# Reading a Nanobody Interface on a Bacterial Ester Cyclase

The target is an ester cyclase from bacteria; the chain shown may be one domain of it. The binder is a nanobody, and both chains are numbered sequentially from their first residue.

Target sequence: MNAKDLVATYIEEVWNCGNLAALSDLTAPGFTYHLGGQPPRDLAGMEQFLAGTREAFPDWRVTVESIVGNESLVAVRWSGEVTHLGLFHGAPATGKKVSVSGINLYRIEGGKVAQEWEQMDSLGMLGQLGILPT

Starting nanobody: QVQLVESGGGSVQAGGSLRLSCAASGSLRKISVLGWYRQAPGKQRELVAAINNDDDTSYADFVKGRFTISRDNAKNTVYLQMNSLKPEDTAVYYCKANIVDLENLWEVYDYWGQGTQVTVSS

In silico complex, binder last:
């Protein structure tokens, strides 16, 4: 499986399906997940993050809009529409559909995802949810 | 830092109404989510109602249309109108504010009021 196919599979299984066995199988030892300027999460932290995301947005699903890279580094532009159906940042479910988008960068090592960096439109997401200060 | 002061509690007979107020020390638009929680003796504190900056509202199942949360941004005050009160509604009612940190959007800070007693007699 080439690096782009690996990353596309990772996004579908891990992010779109919430498949924690795939998260373990597709990541390298020492895997880290980086969301914006937050402290990095290890594998266990990523599992907790994914669980919280799917609790708040059980229909979480993103589309790969663009994918570029080589065998060691892959970038993906993605987007999706999700429904706020669980607790998120102190906000009980609103039922609102919100548009999400971002770019992720993946470092590949030994046929596995070694690191994932995510930059997403957090202001857009939180603004649509009505939880940004104005 | 936000300060929240509740008022409007008291004693009422079953079937009666009360209106709780929560005055904030600053603009309500600075606050991401405002909510009312309650705690009866020997019970955990539980959500009653919440409202966000878009006036989206959420209510606990036990409310069953009896309570309405609202806010007045000009007065920096959030309200809980409680109708058709039952003895089971007897509790201390707390106002809560959640604020998203604009510099780290994944951090949320919680602020609580001191509470106001509501007693519903049969």
């Amino acid at each position: 499986m080439n690096a782009k196919d690996l990353v596309a599979t990772y996004i579908e299984e891990v992010w779109n399906c919430g498949n924690l066995a795939a998260l373990s199988d597709l990541t390298a030892p020492g895997f880290t997940y980086h969301l914006g300027g937050q402290p990095p999460r290890d594998l266990a932290g990523m599992e907790q993050f994914l669980a919280g995301t799917r609790e708040a947005f059980p229909d979480w699903r993103v589309t790969v809009e663009s994918i570029v890279g080589n065998e060691s580094l892959v970038a993906v532009r993605w987007s999706g529409e999700v429904t706020h159906l669980g607790l998120f940042h102190g906000a009980p479910a609103t039922g609102k559909k919100v548009s999400v988008s971002g770019i992720n960068l993946y470092r590949i090592e030994g046929g596995k995802v070694a690191q994932e960096w995510e930059q997403m439109d957090s202001l857009g997401m939180l603004g649509q949810l009505g939880i940004l200060p104005t | 830092q936000v300060q929240l002061v509740e008022s409007g509690g008291g004693s009422v007979q079953a079937g009666g109404s009360l209106r709780l107020s929560c005055a904030a020390s600053g603009s309500l638009r600075k606050i991401s989510v405002l909510g009312w929680y309650r705690q009866a003796p020997g019970k955990q504190r539980e959500l009653v109602a919440a409202i966000n900056n878009d006036d989206d509202t959420s209510y606990a199942d036990f409310v069953k249309g009896r309570f309405t949360i609202s806010r007045d941004n000009a007065k920096n005050t959030v309200y809980l109108q409680m109708n058709s009160l039952k003895p089971e509604d007897t509790a201390v009612y707390y106002c809560k504010a959640n604020i998203v940190d604009l510099e780290n959007l994944w951090e949320v800070y919680d602020y609580w009021g001191q509470g106001t007693q509501v007693t519903v007699s049969s």

The structures and the binding outcomes described here were all computed by a structure prediction model; none was measured.

## CDR3 and the target's helical face

The first variant, R29W/L102F/L105D, changed one CDR1 residue and two CDR3 residues of the binder. It ranked far lower than the starting design, which remained the template. In the template, the binder's Leu105 packed against the target's Ser122, Leu123 and Leu126, Leu102 packed against Pro133, and Arg29 both packed on Thr134 and shared a backbone-to-backbone hydrogen bond with it. The variant had no dependable predicted placement, so its new contacts cannot be read. A charged Asp is probably a poor match for a patch rich in leucine, but the two aromatic replacements may also have contributed.

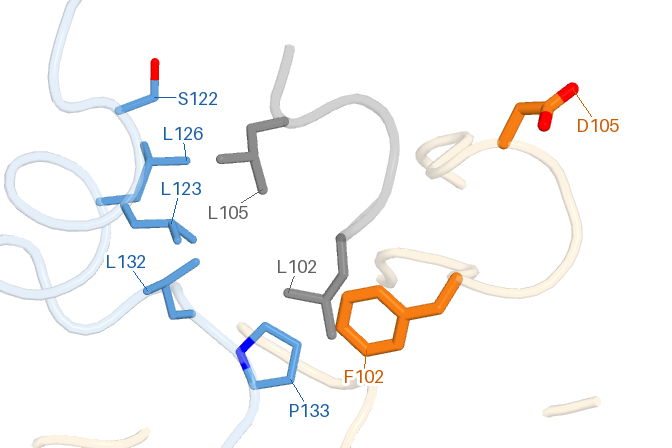
Close-up of L105D and L102F laid onto the earlier design's pose, with the old side chains gray, the new ones orange, and the target's Ser122, Leu123, Leu126, Leu132 and Pro133 blue. The close-ups each come from a single predicted structure, whose polar contacts are dashed; the text goes by what most predictions agree on, which may be fewer bonds.

The next variant, R29K/D54R/L105I, made replacements in all three CDRs. It ranked lower, and the starting design stayed the template. The binder's Asp54, in CDR2, had formed a salt bridge with the target's Lys96; Arg54 instead placed a like charge near that lysine, although it still packed on Gly130. Ile105 kept Ser122 and Leu126 but lost Leu123, and Lys29 kept only its backbone hydrogen bond to Thr134. Small packing gains by the binder's Asn98, Val100 and Trp106 did not make up the difference. Repulsion between Arg54 and Lys96 is a likely contributor.

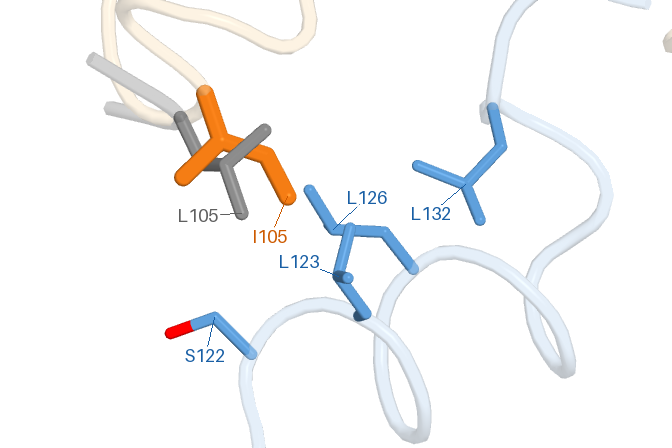
Close-up of L105I beside the target's Ser122, Leu123, Leu126 and Leu132.

N52T/L105T/W106H replaced one CDR2 residue and two neighbors in CDR3. This variant was predicted to destabilize the complex severely, and the template did not change. Trp106 had packed among the target's Leu35, Gln38, Phe49, Phe88, His89 and Met120, while the side chain of Asn52 had hydrogen-bonded to the backbone of Leu129. No trustworthy pose emerged for the variant. His is smaller and more polar than Trp, and Thr more polar than Leu, so a loss of hydrophobic contact is a reasonable inference, though the three effects cannot be separated.

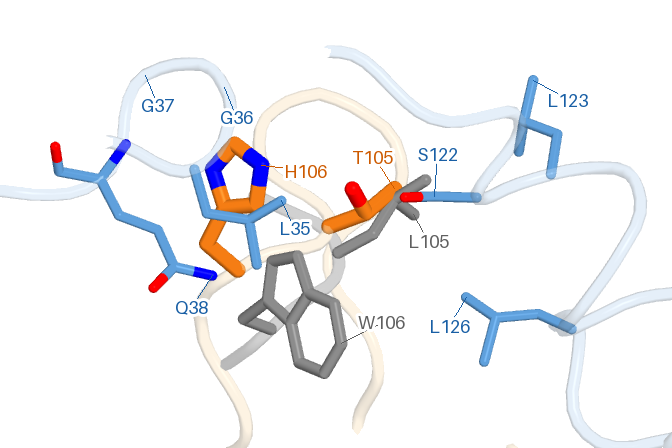
Close-up of W106H and L105T near the target's Leu35, Gly36, Gly37, Gln38, Ser122, Leu123 and Leu126.

## CDR2 and the target's C-terminal tail

K30S/N53L/E103R placed one replacement in each CDR. It ranked higher than the starting design and became the new template. Position 53 changed most at the interface: Asn53 had hydrogen-bonded to the backbone of the target's Leu132, whereas Leu53 packed on Gly130, Ile131, Leu132 and Pro133. The backbone hydrogen bond between residue 53 and Gly130 was kept. Ser30 made the same marginal contact with Pro133 as Lys30 had, and residue 103 had no steady contact in either design. Elsewhere, the backbone of Leu105 gained a hydrogen bond to His89, while Arg29 and Ser32 lost theirs to Thr134 and Ile131. The added hydrophobic packing at position 53 probably helped, but no variant tested it alone.

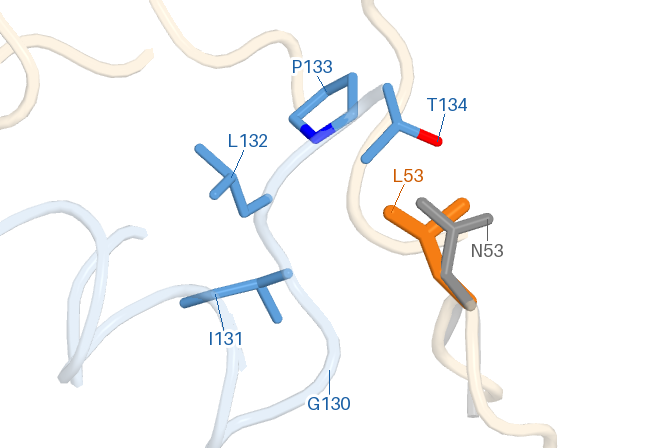
Close-up of N53L beside the target's Gly130, Ile131, Leu132, Pro133 and Thr134.

L102Y/L105I then altered two CDR3 positions of this new template. Predicted affinity was essentially unchanged, so the template was kept. Ile105 still packed on Ser122, Leu123 and Leu126 and added Leu132, but its backbone hydrogen bond to His89 disappeared. Leu102 had made only slight contact with Leu132 and Pro133, and Tyr102 made none that was steady. Ile is as hydrophobic as Leu, which may be why the patch accepted it.

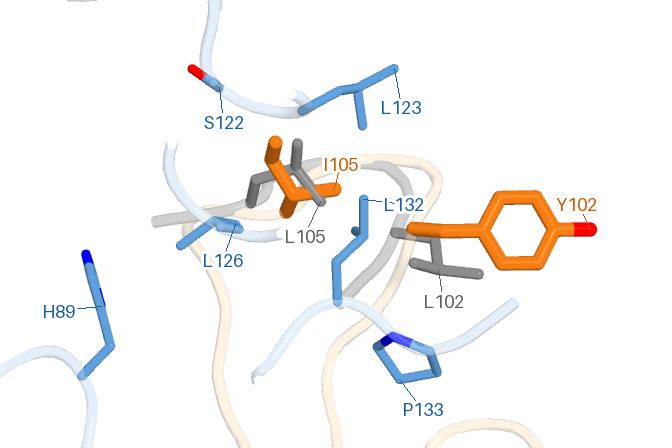
Close-up of L105I and L102Y near the target's His89, Ser122, Leu123, Leu126, Leu132 and Pro133.

## All three loops across the target surface

S32N/D56E/L102M again spread its replacements over the three CDRs. It ranked far lower, leaving the template in place. Ser32 had packed on the target's Ile131, and Asp56 had packed on Thr94 and Lys96 while forming a salt bridge with the lysine. The variant's placement was too uncertain to interpret. Glu carries the same charge as Asp, so charge alone does not explain the drop, and the contacts do not show which replacement was responsible.

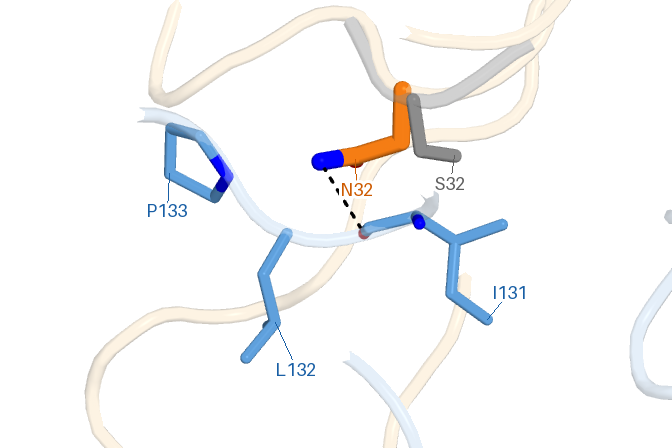
Close-up of S32N near the target's Ile131, Leu132 and Pro133.

R29Y/L105D paired a CDR1 replacement with one in CDR3. The complex was predicted to be strongly destabilized, and the template held. Here the model did offer a pose: Asp105 left the Ser122, Leu123 and Leu126 patch and settled by the target's Gly37 and Gln38, where its backbone and side chain both hydrogen-bonded to Gln38. Val100 lost its packing on Pro133, and Trp106 its packing on Gln38. The new polar contacts apparently did not repay the lost hydrophobic ones, although Tyr29 may have played a part.

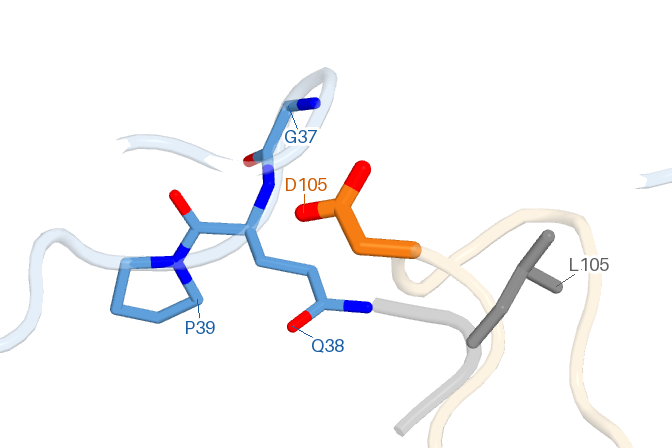
Close-up of L105D with the old binder laid onto the new pose, beside the target's Gly37, Gln38 and Pro39.

S32L/A50V/V100A exchanged small and medium-sized side chains in the three CDRs. It ranked far lower, and the template was unchanged. Ser32 had packed on Ile131, Ala50 on Pro92, and Val100 on Pro133. No reliable arrangement was predicted for the variant. Ala is smaller than Val and may cover Pro133 less well, but the larger residues at 32 and 50 could equally have been at fault.

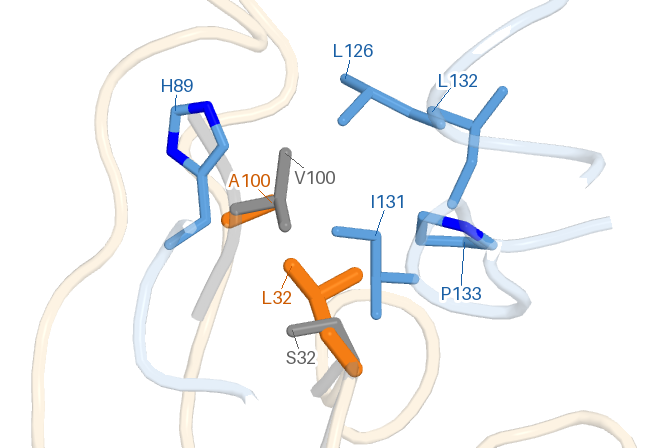
Close-up of S32L and V100A near the target's His89, Leu126, Ile131, Leu132 and Pro133.

## CDR2 around the target's Lys96

D54L/S58D moved a negative charge from one CDR2 position to another. The variant ranked far lower, so the template stayed. Leu54 still packed on Gly130 but lost the salt bridge with Lys96. Asp58 kept its packing on Pro92 but lost the hydrogen bond that Ser58 had made to the backbone of Ala93. Contacts made by the binder's Leu47, Val100 and Leu105 were lost as well. A charge set against nonpolar Pro92 is one plausible cause, but this variant alone cannot separate it from the loss of Asp54.

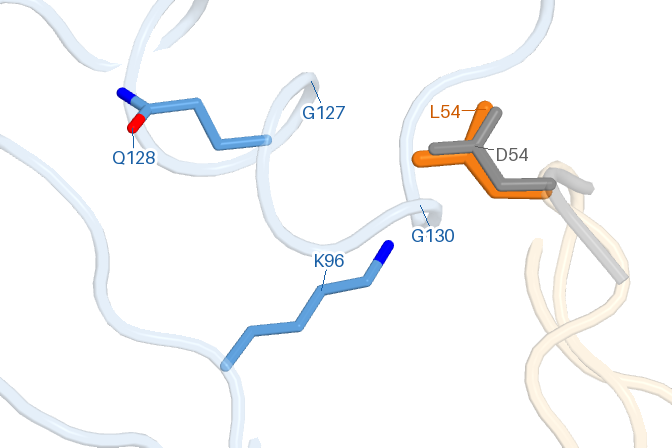
Close-up of D54L near the target's Lys96, Gly127, Gln128 and Gly130.

I31L/D54T/D56H replaced a CDR1 residue and two CDR2 acids. It was expected to hurt binding badly, and the template was retained. Asp54 and Asp56 had both formed salt bridges with Lys96, while Ile31 had made only slight contact with Pro133. The variant had no well-defined pose. Losing both acids opposite a positively charged lysine is a likely reason for the fall.

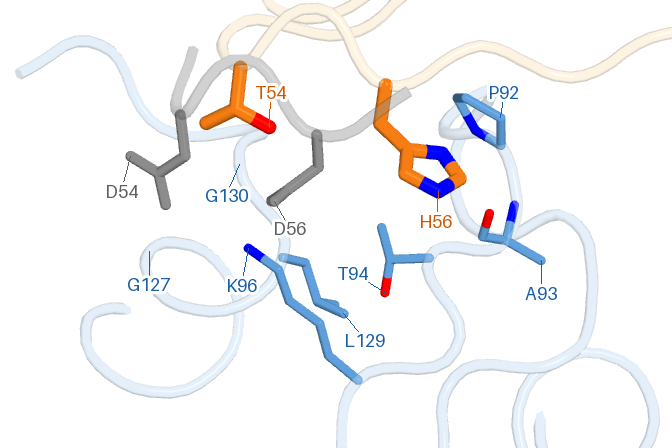
Close-up of D56H and D54T near the target's Pro92, Ala93, Thr94, Lys96, Gly127, Leu129 and Gly130.

S30R/D54L/S58A revisited two of these CDR2 positions and added a CDR1 replacement. It ranked about level with the template, which was kept. Leu54 again lost the salt bridge and Ala58 again lost the hydrogen bond to Ala93, yet both kept their packing. Ser32 gained a hydrogen bond to the backbone of Ile131, and Val100 gained packing on that residue. D54L was therefore tolerable in this setting, perhaps because Asp56 could still pair with Lys96. The contrast with D54L/S58D casts suspicion on Asp58, though S30R also differed.

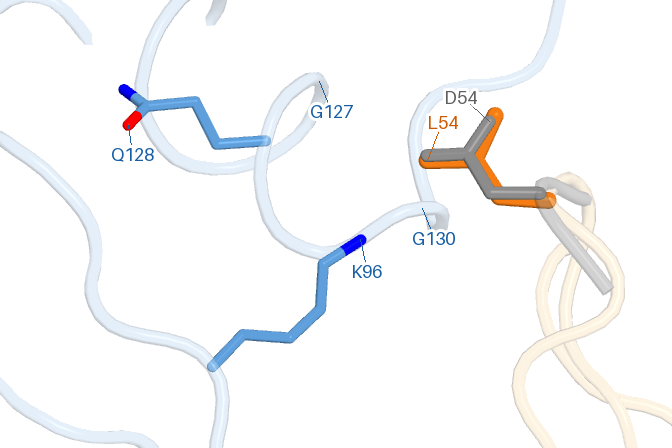
Close-up of D54L, here made alongside S30R and S58A, near the target's Lys96, Gly127, Gln128 and Gly130.

## CDR1, the CDR2 tip and the flanks of CDR3

I31L/S32A/L53M changed two adjacent CDR1 residues and the tip of CDR2. It ranked lower, and the template was not replaced. Met53 kept the backbone hydrogen bond to Gly130 but lost the packing that Leu53 had made on Gly130, Ile131, Leu132 and Pro133. Ala32 still packed on Ile131, and Leu31 still made only slight contact. The lost hydrophobic packing at position 53 is the clearest candidate, though not an isolated one.

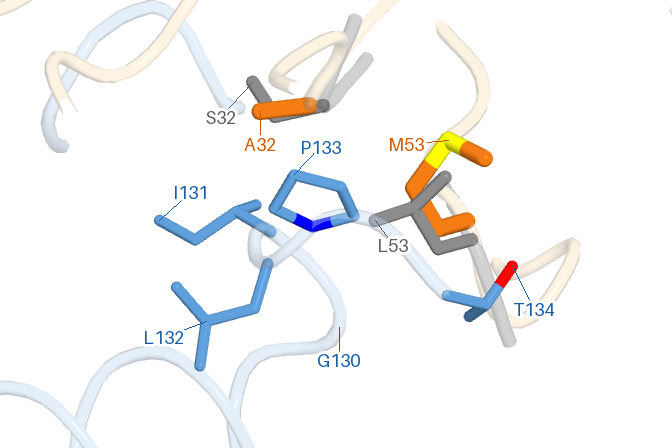
Close-up of L53M and S32A near the target's Gly130, Ile131, Leu132, Pro133 and Thr134.

D56E/V100Q/V108Q combined a CDR2 replacement with two in CDR3. Its predicted affinity decreased sharply, and the template stood. Val100 had packed on Pro133 and Val108 on His89, while Asp56 had paired with Lys96. The model could not place the variant with confidence. Polar Gln is probably a poor substitute for Val at these packed positions, but D56E may share the blame.

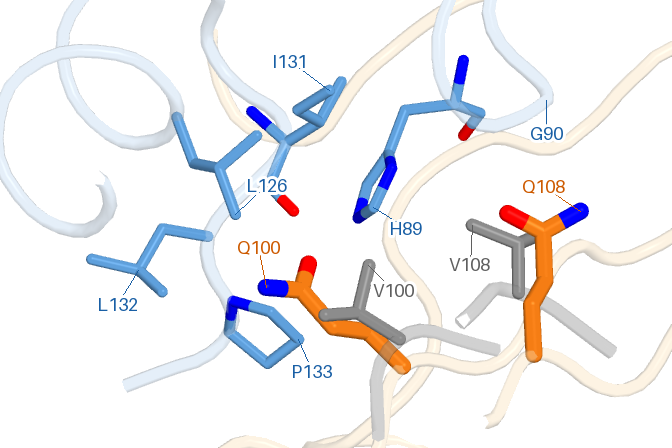
Close-up of V108Q and V100Q laid onto the earlier design's pose, near the target's His89, Gly90, Leu126, Ile131, Leu132 and Pro133.

R29G/L105V shortened one side chain in CDR1 and another in CDR3. The ranking barely moved, so the template was kept. Arg29 had made only slight contact with Pro133, and Gly29 did the same. Val105 lost Ser122 and the backbone hydrogen bond to His89, but it held Leu123 and Leu126 and added Leu132. Val remains hydrophobic, which probably suits this patch.

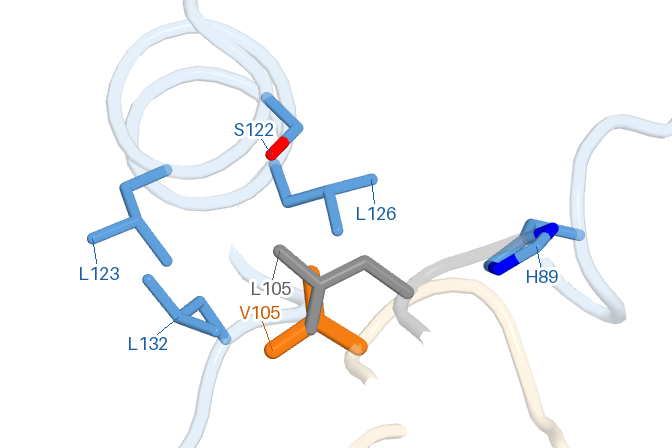
Close-up of L105V near the target's His89, Ser122, Leu123, Leu126 and Leu132.

S32G/V33I/D54E altered two CDR1 neighbors and a CDR2 acid. It ranked far lower, and the template remained. Glu54 preserved both the salt bridge with Lys96 and the packing on Gly130, and Ile33 kept Ala91 while adding Ile131. Gly32, which has no side chain beyond hydrogen, made only slight contact with Gly130 and Ile131. That loss may have mattered, but the contacts do not account for so large a drop.

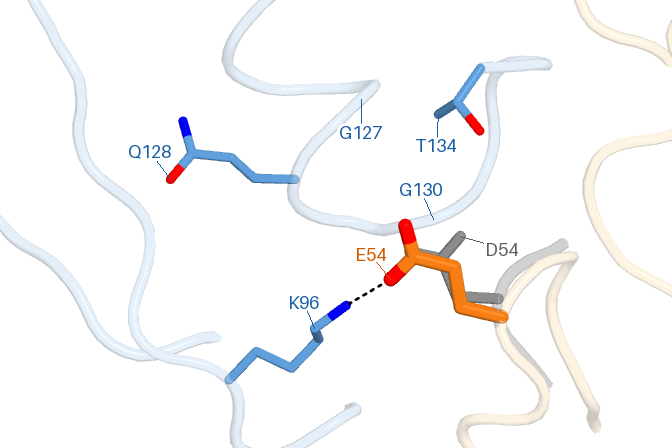
Close-up of D54E near the target's Lys96, Gly127, Gln128, Gly130 and Thr134.

## Positions behind the contact surface

L34V/I99V trimmed one hydrophobic residue in CDR1 and one in CDR3. It ranked higher and became the new template. Neither position steadily touched the target before or after. Elsewhere, Arg29 regained its backbone hydrogen bond with Thr134, and the side chain of Ser32 regained one to the backbone of Ile131; Leu53 lost Pro133, and Ser58 lost its hydrogen bond to Ala93. Any benefit was presumably indirect, perhaps through the loops' shape, and the two replacements were not separated.

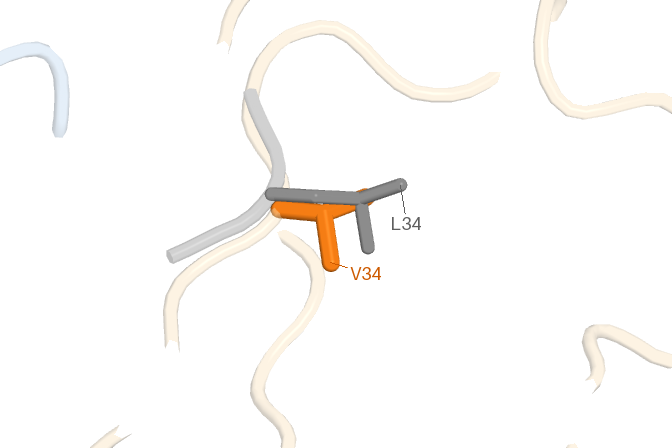
Close-up of L34V, with no target residue close enough to be drawn.

This variant was the overall best design, and it ranked far higher than the starting nanobody. It carried K30S, L34V, N53L, I99V and E103R.

Final nanobody: QVQLVESGGGSVQAGGSLRLSCAASGSLRSISVVGWYRQAPGKQRELVAAINLDDDTSYADFVKGRFTISRDNAKNTVYLQMNSLKPEDTAVYYCKANVVDLRNLWEVYDYWGQGTQVTVSS

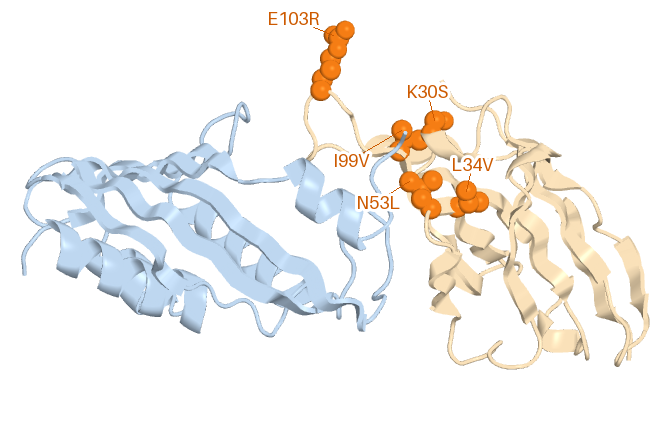
The whole final complex, with the target pale blue, the binder pale orange, and the side chains that differ from the start shown as orange spheres.

## What this target wants from a binder

The predictions favor a hydrophobic side chain at binder position 105, facing the target's Ser122, Leu123 and Leu126. Leu served best as a default, and Ile and Val were tolerated in some settings. Both variants with Asp there fell far, as did the one with Thr, always alongside other replacements. Next to it, Trp106 fills an aromatic and hydrophobic site around Phe49 and Phe88; keeping it is prudent, although its only replacement was never tested alone.

At the target's C-terminal tail, the predictions favor Leu at position 53, with Met apparently weaker. Ser32 is also worth keeping, since every variant that changed it ranked lower, but each had other replacements too. The side chain of residue 29 seems less important, because Gly was tolerated there.

Around the target's Lys96, acidic residues are the sensible choice. Asp56 looks the more valuable: every variant that replaced it fell far, even with Glu, though never in isolation. Asp54 could give way to Leu in one setting, while Arg there risks repulsion. A new acid at position 58, against Pro92, is best avoided, whereas Ala was tolerated.

Val100 and Val108 are best left hydrophobic, with the caution that their replacements were always combined with others. Finally, residues that never touch the target, such as 34 and 99, still deserve attention, since modest trimming there accompanied a predicted gain.